Nanobody variants against the molecular chaperone DnaJ

The binder covered a mostly hydrophobic patch on DnaJ from Desulfovibrionaceae, where two helical segments, a strand and nearby loops came together, with acidic side chains among the nonpolar ones. All structures and outcomes here were computed rather than measured, each effect reflecting how a predicted interface was rated.

Target sequence: MRWYGIDDLSAEDTARLAQALKDMELSSGMDGLYWLPVPEARLSPVQREHQADCGPYVLGLELEEHSLRLELLVRARGRLRCDCVHYAGPELRAHMIAYLEQLLVDLGITG

Starting nanobody: QVQLQESGGGLVQPGGSLRLSCAASGFTITFSRMSWVRQAPGEGREWVSSIIPAFDVTYYADSVKGRFTIARDNVKNTLYLLMDSLKSDDTAVYYCARGEPKGRLTSWGQGTQVTVSS

The two are predicted to dock like this:
């Protein structure tokens, strides 16, 4: 599984989500792209070993007018290329999707 | 009106523990980055810990890692700092703040005094 997506969001809902992500200081600096932090306890062994040099670790959340897409590649913000960059395993992916879905519920987004 | 009210400070012996609370109103901490910052007499402000409550993701300064725990209750809109193994160097006024961590804190509480002395 390389990405998780939700279509059929209203423009109002995606704007509300974008504002919440900005308020949590998760903006990437690129329009429509946000970094969701990966908890330290859920890093793979190599990611935990590399954390001081390659961290922090994040997933990319892309937000468009009517949709969102969560890329399940765990990115290292400290380096462009490293062996510690790999896709989330099943447990991490379920955790990150559940947090995203809870955030939508908390914002009143029914999508 | 955004307001932050810290409480729970006090006098404690080295090795002791305290729990600080920060009651927030006028905004929802769930959708914010929240921090504890401290200031010792004659010193600048020092970042202690941060949390992103929506994701329960926590960050700690090296000086407190393993001894302090940041937590939140999203329903009560309250931030906590659980401090264990306190040292004299932890003596400071502790502030709850909205924002992170290098420079642009947007709202502050009045602070709560923590004093660690034998």

Residues are numbered sequentially along each chain, not by an antibody scheme. In the starting binder's CDR1, F31 lay against the target's helical L103, D106 and L107, and R33 formed a salt bridge with target E25, a loop residue. In CDR2, I52 rested on target M24, F55 reached across target M24, L26, L36, Y99 and L103, and V57 met target P37 on the strand. In CDR3, E100 made a backbone hydrogen bond to target E25.

Each step applied binder edits to the running best, initially the starting nanobody. Edits came in pairs, so each outcome belonged to the pair.

1. F31V+I52M changed two hydrophobic contacts: the CDR1 ring against target L103, D106 and L107, and the CDR2 isoleucine on target M24. Predicted affinity decreased sharply, and the start remained the running best. The variant could not be placed reliably on the target. Valine may have been too short to replace the ring, or flexible methionine a poor substitute for branched isoleucine.

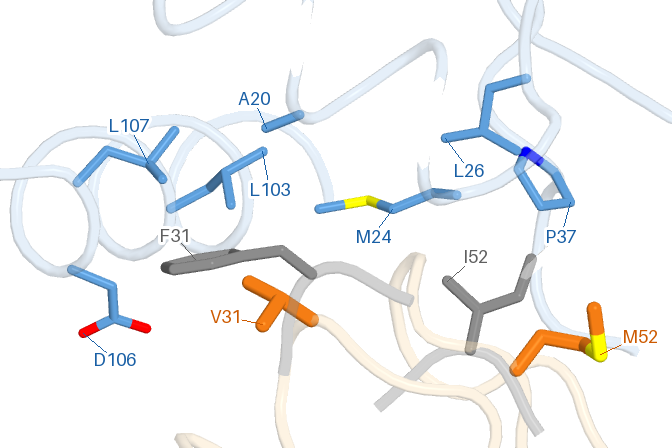
F31V+I52M near target M24, L103, D106 and L107, with old side chains gray, new ones orange and target residues blue. The close-ups each come from a single predicted structure, whose polar contacts are dashed; the description keeps to bonds found in a majority of the models.

2. S32N+E100G altered a CDR1 serine that grazed target D23 and M24, and the glutamate with a backbone hydrogen bond to target E25. Predicted affinity increased, and both edits were carried forward. N32 stayed marginal and G100 kept the bond, while binder R33 gained hydrogen bonds to the backbone of target D23 and M24 and settled against M24. Removing a negative charge beside target E25 plausibly relieved repulsion, although N32 may also have contributed.

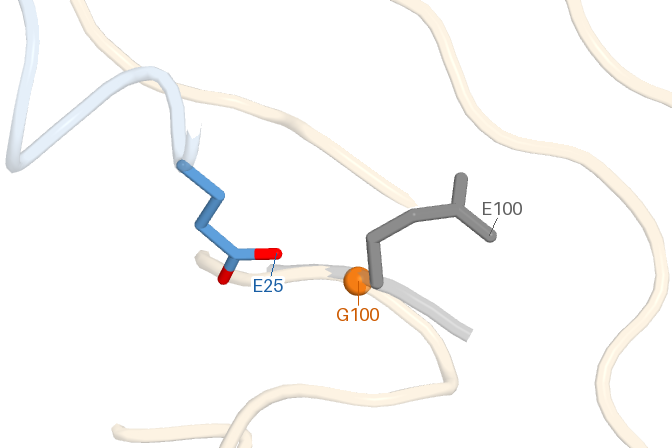
E100G beside target E25.

3. T30D+F55L replaced a CDR1 threonine that brushed target M24, and the CDR2 ring spanning target M24, L26, L36, Y99 and L103. Predicted affinity was essentially unchanged, and the edits were not kept. The binder shifted: L55 met target P37, M96 and Y99, while D30 had no stable partner. New contacts from binder F31 and A54 to target Y99 may have offset the lost packing and hydrogen bonds.

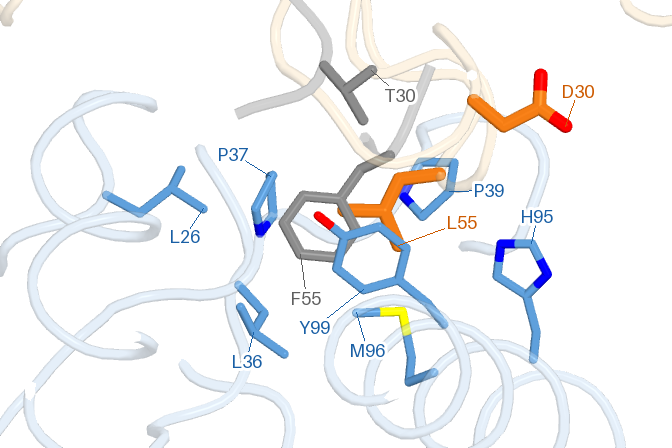
T30D+F55L with target L26, L36, P37, M96 and Y99.

4. V57M+G99Y enlarged the valine on target P37 and a CDR3 glycine lightly touching target E25. The pair had much lower predicted affinity than the running best and was dropped. No dependable pose emerged, but crowding at either site was a reasonable explanation.

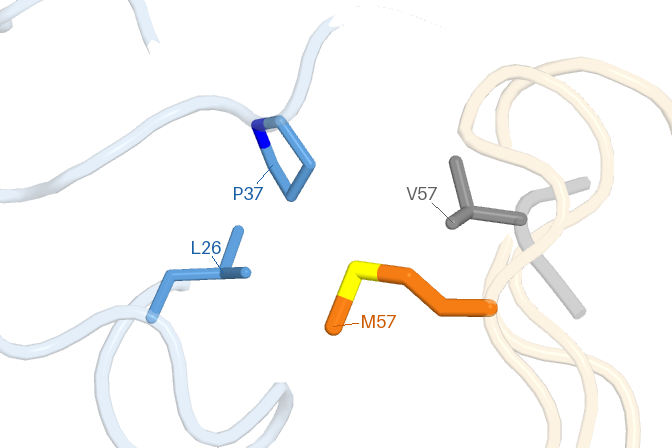
V57M near target L26 and P37.

5. G99K+G100K put lysines at two CDR3 glycines, the first skimming target E25 and the second hydrogen-bonded to it through the backbone. Predicted affinity decreased, so the glycines stayed. K99 made no lasting contact and K100 only grazed E25; binder R33 and F55 lost hydrogen bonds to target M24 and Y99, respectively. The added bulk apparently outweighed any attraction to the glutamate.

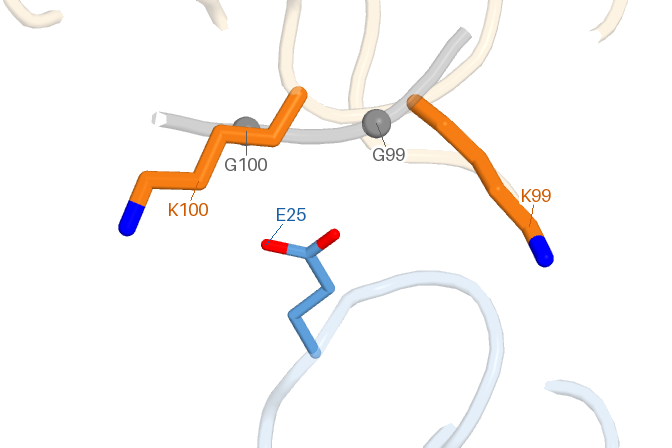
G99K+G100K beside target E25.

6. R33N+A54E changed the arginine that engaged target D23, M24 and E25, and a CDR2 alanine at the edge of target M24 and L103. A large decrease in predicted affinity ruled the pair out. With no trustworthy pose, the cause was uncertain: glutamate may have been costly beside nonpolar residues, or asparagine a poor fit at position 33.

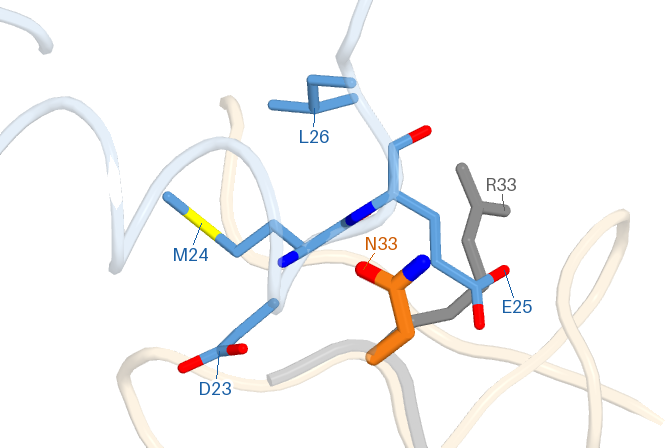
R33N, overlaid on the earlier pose, with target D23, M24, E25 and L26.

7. F31G+R33A trimmed two CDR1 side chains, the ring on target L103, D106 and L107 and the arginine paired with target E25. Predicted affinity was far lower, and the running best stood. The binding position was unresolved. Glycine would have left the helix's leucines uncovered and loosened the loop, though this step alone could not apportion the loss.

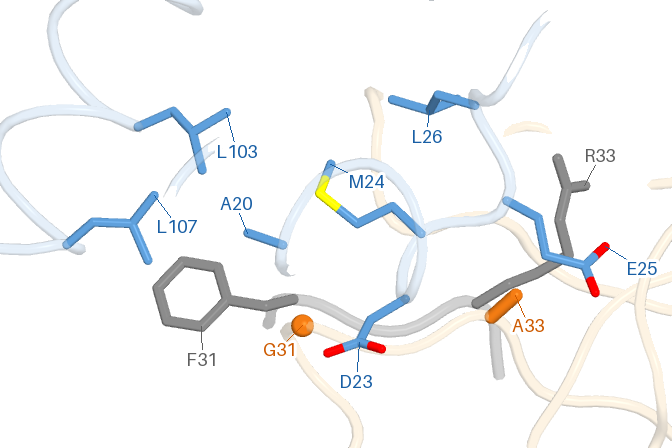
F31G+R33A with target D23, M24, E25, L103 and L107.

8. R33N+Y59V combined asparagine at the position facing target D23, M24 and E25 with replacement of a CDR2 tyrosine that just reached target P37. Predicted affinity decreased greatly, and neither edit was retained. The binder adopted a different pose, with V59 against target M24 and E25 and N33 only brushing target M24 and Y99. This arrangement seemed a poor substitute for CDR1's hydrogen bonds to the target backbone.

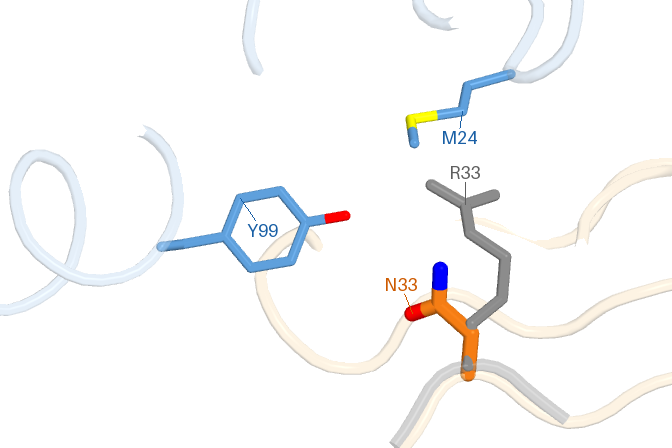
R33N with target M24 and Y99, the earlier binder overlaid on the variant's pose.

9. N32L+I52R edited the asparagine in slight contact with target D23 and M24, and the isoleucine resting on M24. The variant was set aside with much lower predicted affinity. It had no reliable pose, but a long, charged arginine was probably ill suited to a nonpolar contact with methionine. The leucine's share was unknown.

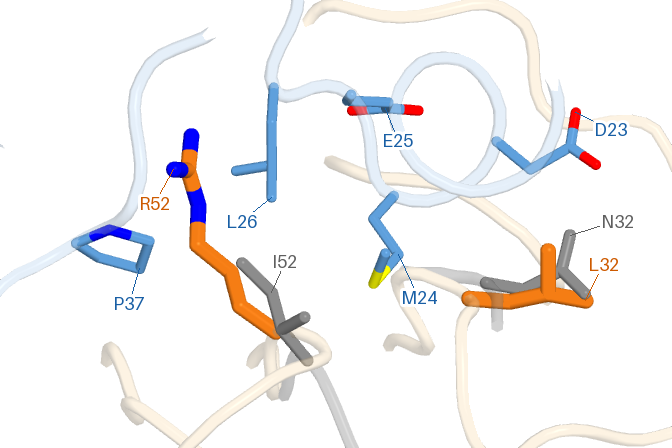
N32L+I52R, overlaid on the earlier pose, near target D23, M24, L26 and P37.

10. N32Y+R33E changed neighbors in CDR1, one skimming target D23 and M24, the other bonded to both and salt-bridged to target E25. Predicted affinity was lower, and the pair was discarded. In a different pose, Y32 hydrogen-bonded to target Q102 and leaned on target D106, while E33 scarcely reached M24. Repulsion from the target's acidic D23 and E25 may have encouraged the move.

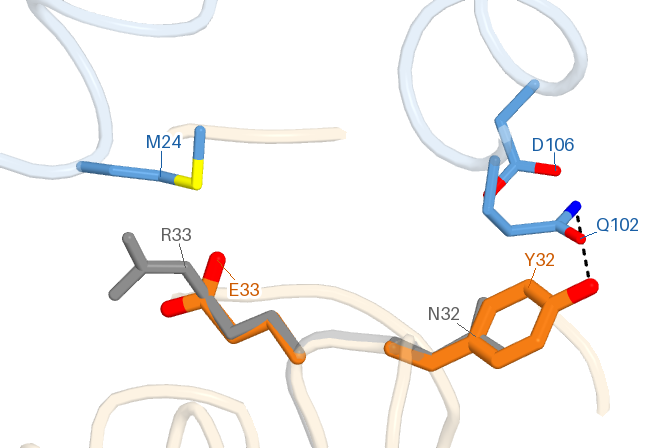
N32Y+R33E with target M24, Q102 and D106, the earlier binder overlaid on the variant's pose.

11. F31D+K102E placed acids at the ring contacting target L103, D106 and L107 and at a CDR3 lysine with no consistent partner. Predicted affinity decreased steeply, leaving the running best in place. No clear pose was found. Aspartate would have been a poor neighbor for both the leucines and D106, and extra negative charge was probably unwelcome at this acidic site.

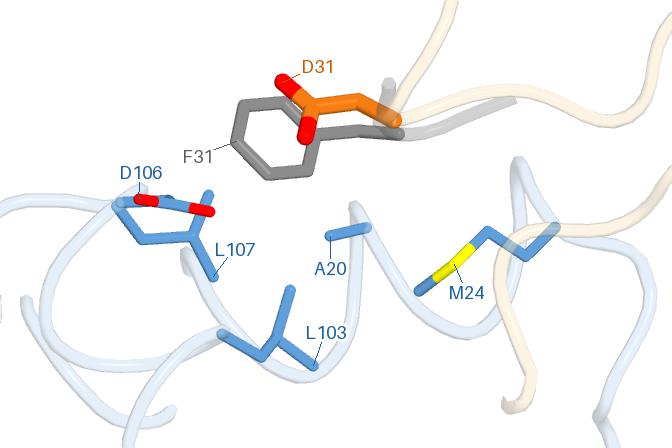
F31D, overlaid on the earlier pose, near target L103, D106 and L107.

12. G99I+G103D gave side chains to two CDR3 glycines that lightly touched target E25. Far lower predicted affinity followed, and both glycines were retained. The complex was too uncertain to read contacts from. Isoleucine may have crowded or stiffened the loop, and aspartate may have repelled E25.

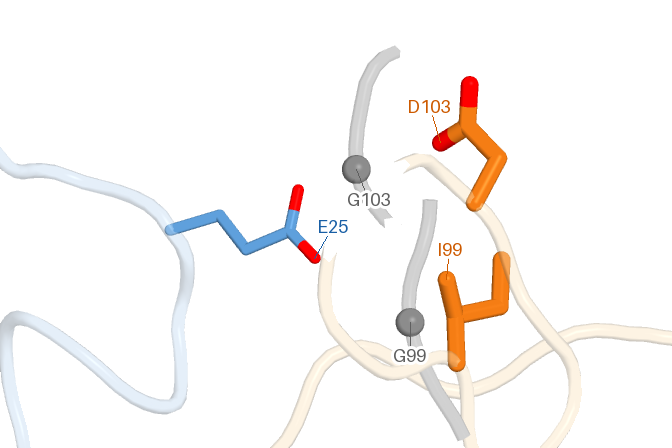
G99I+G103D beside target E25.

13. I52R+F55S made two CDR2 positions polar: the isoleucine on target M24, and the ring among target M24, L26, L36, Y99 and L103. Predicted affinity was much lower, and the edits went no further. The binder had no well-defined placement, probably because neither new side chain could cover the hydrophobic center of the patch.

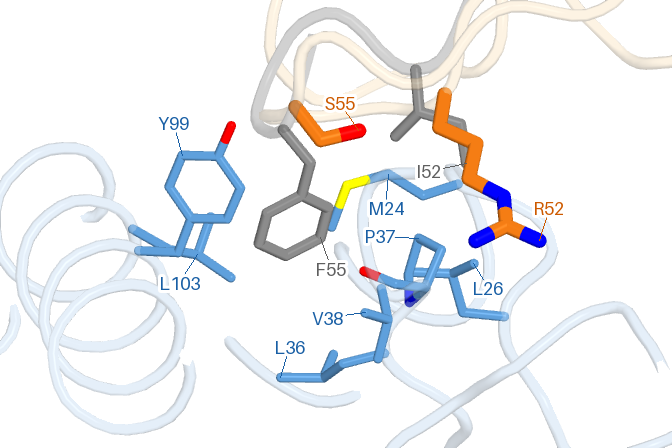
I52R+F55S, overlaid on the earlier pose, with target M24, L26, L36, Y99 and L103.

14. T28R+R33A changed a CDR1 threonine without a stable target contact, and the arginine that hydrogen-bonded to target D23 and M24 and paired with target E25. Predicted affinity increased greatly, making this the running best. R28 found no steady partner. A33 gave up the salt bridge and the bond to M24, but kept its backbone bond to D23 and still lay against M24 and E25. Binder G103 gained a backbone hydrogen bond to target E25, although binder F55 lost one to target Y99 and binder K102 came near the like-charged target R77. Alanine may have made room for CDR3 to engage E25, and R28 may have added long-range attraction. The salt bridge was evidently dispensable, which pointed to F31G as the likelier problem in step 7.

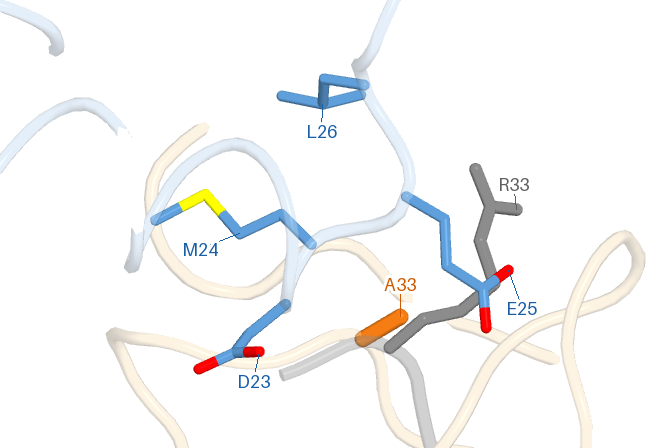
R33A with target D23, M24, E25 and L26.

15. F31K+D56T replaced the ring on target L103, D106 and L107 and a CDR2 aspartate lying against target Y99. Relative to the new running best, predicted affinity was far lower, and the pair was dropped. No credible pose remained. Lysine could in principle have paired with D106, but probably could not replace the ring's broad nonpolar face. The effect of T56 was not separable.

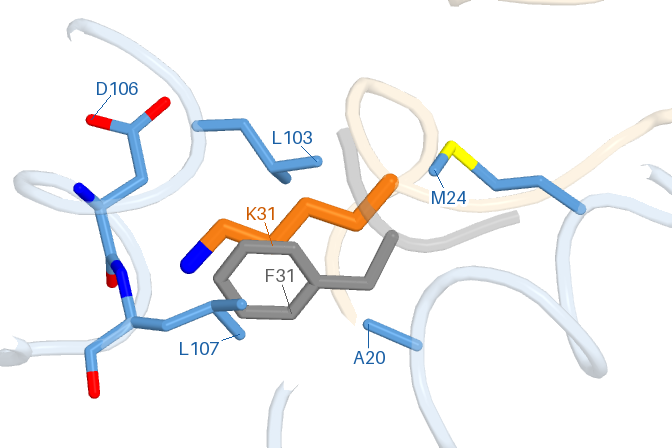
F31K near target A20, M24, L103, D106 and L107.

16. T30V+K102N edited the CDR1 threonine grazing target M24 and D106, and the CDR3 lysine that had a backbone hydrogen bond to target E25 and sat near target R77. Predicted affinity was higher, and both edits joined the running best. N102 kept the bond without the clash of positive charges, while V30 added a light touch on target L103. Reduced repulsion, a more hydrophobic rim, or both could have explained the gain.

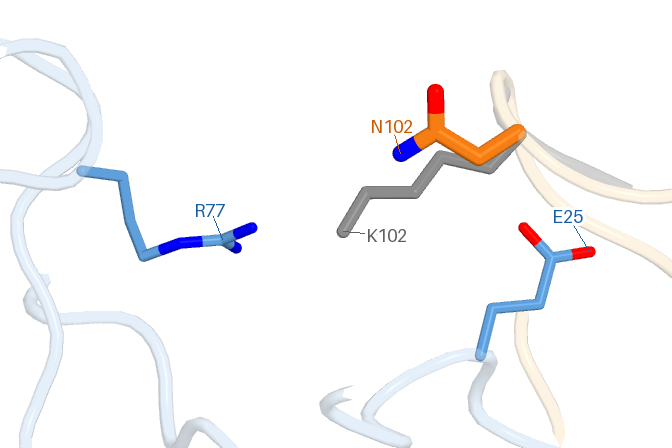
K102N with target E25 and R77.

17. N32S+V57T restored serine at the position skimming target D23 and M24, and exchanged a methyl for a hydroxyl on the valine against target P37 and P39. Predicted affinity decreased sharply, so neither edit was kept. S32 made the same faint contacts, but T57 only grazed P37. Binder A33, I52 and A54 lost their packing against target M24; binder P53 met it instead, and A54 met target L26 and P37. A polar group beside the prolines may have unsettled CDR2, though a role for S32 could not be excluded.

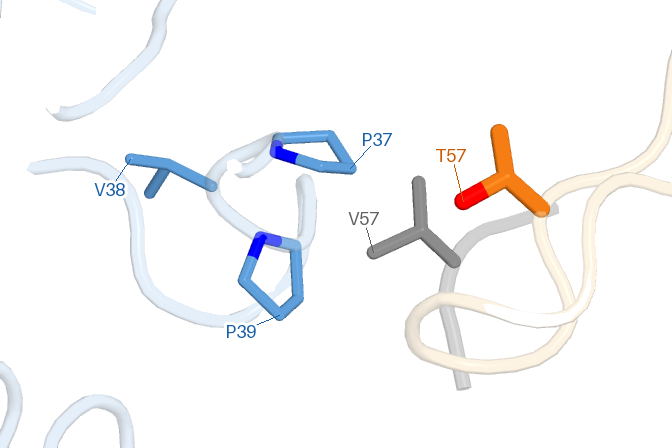
V57T beside target P37, V38 and P39.

18. G99R+G100R introduced arginines at the glycine brushing target E25 and the glycine with a backbone bond to it. Predicted affinity was much lower, and the running best was unchanged. The variant could not be positioned with confidence. As with the lysines in step 5, complementary charge seemingly failed to make up for the space or backbone freedom that glycine allowed.

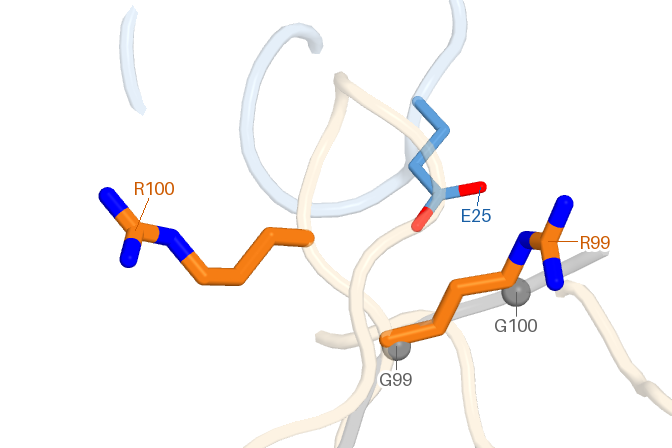
G99R+G100R, overlaid on the earlier pose, beside target E25.

The best design overall came from step 16 and carried T28R+T30V+S32N+R33A+E100G+K102N. Its predicted affinity was far higher than that of the start, and its interface was modelled with confidence.

Final nanobody: QVQLQESGGGLVQPGGSLRLSCAASGFRIVFNAMSWVRQAPGEGREWVSSIIPAFDVTYYADSVKGRFTIARDNVKNTLYLLMDSLKSDDTAVYYCARGGPNGRLTSWGQGTQVTVSS

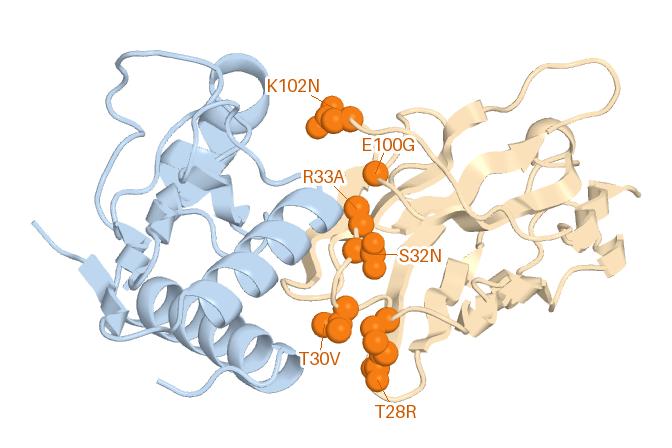
The whole final complex, with the target pale blue, the binder pale orange and side chains that differ from the start as orange spheres.

The predictions favored a binder that covered the target's nonpolar surface with nonpolar side chains. Binder F31 supplied an aromatic ring against target L103, D106 and L107, and every pair that replaced it had much lower predicted affinity. In CDR2, I52 and A54 covered target M24, V57 covered target P37 and P39, and F55 spanned the center of the patch. Leucine was tolerated at position 55, alongside T30D and with a shifted pose.

Around target D23 and E25, the predictions favored backbone hydrogen bonds from small or neutral residues: binder A33 to D23, and binder G100, N102 and G103 to E25. Because edits were paired, these preferences remained inferences. On that basis, the features to avoid in the binder were small or charged residues at 31, charged or polar ones at 52, 54, 55 and 57, like charges beside target E25 or R77, and bulky side chains at 99 and 100, even when their charge complemented the target's.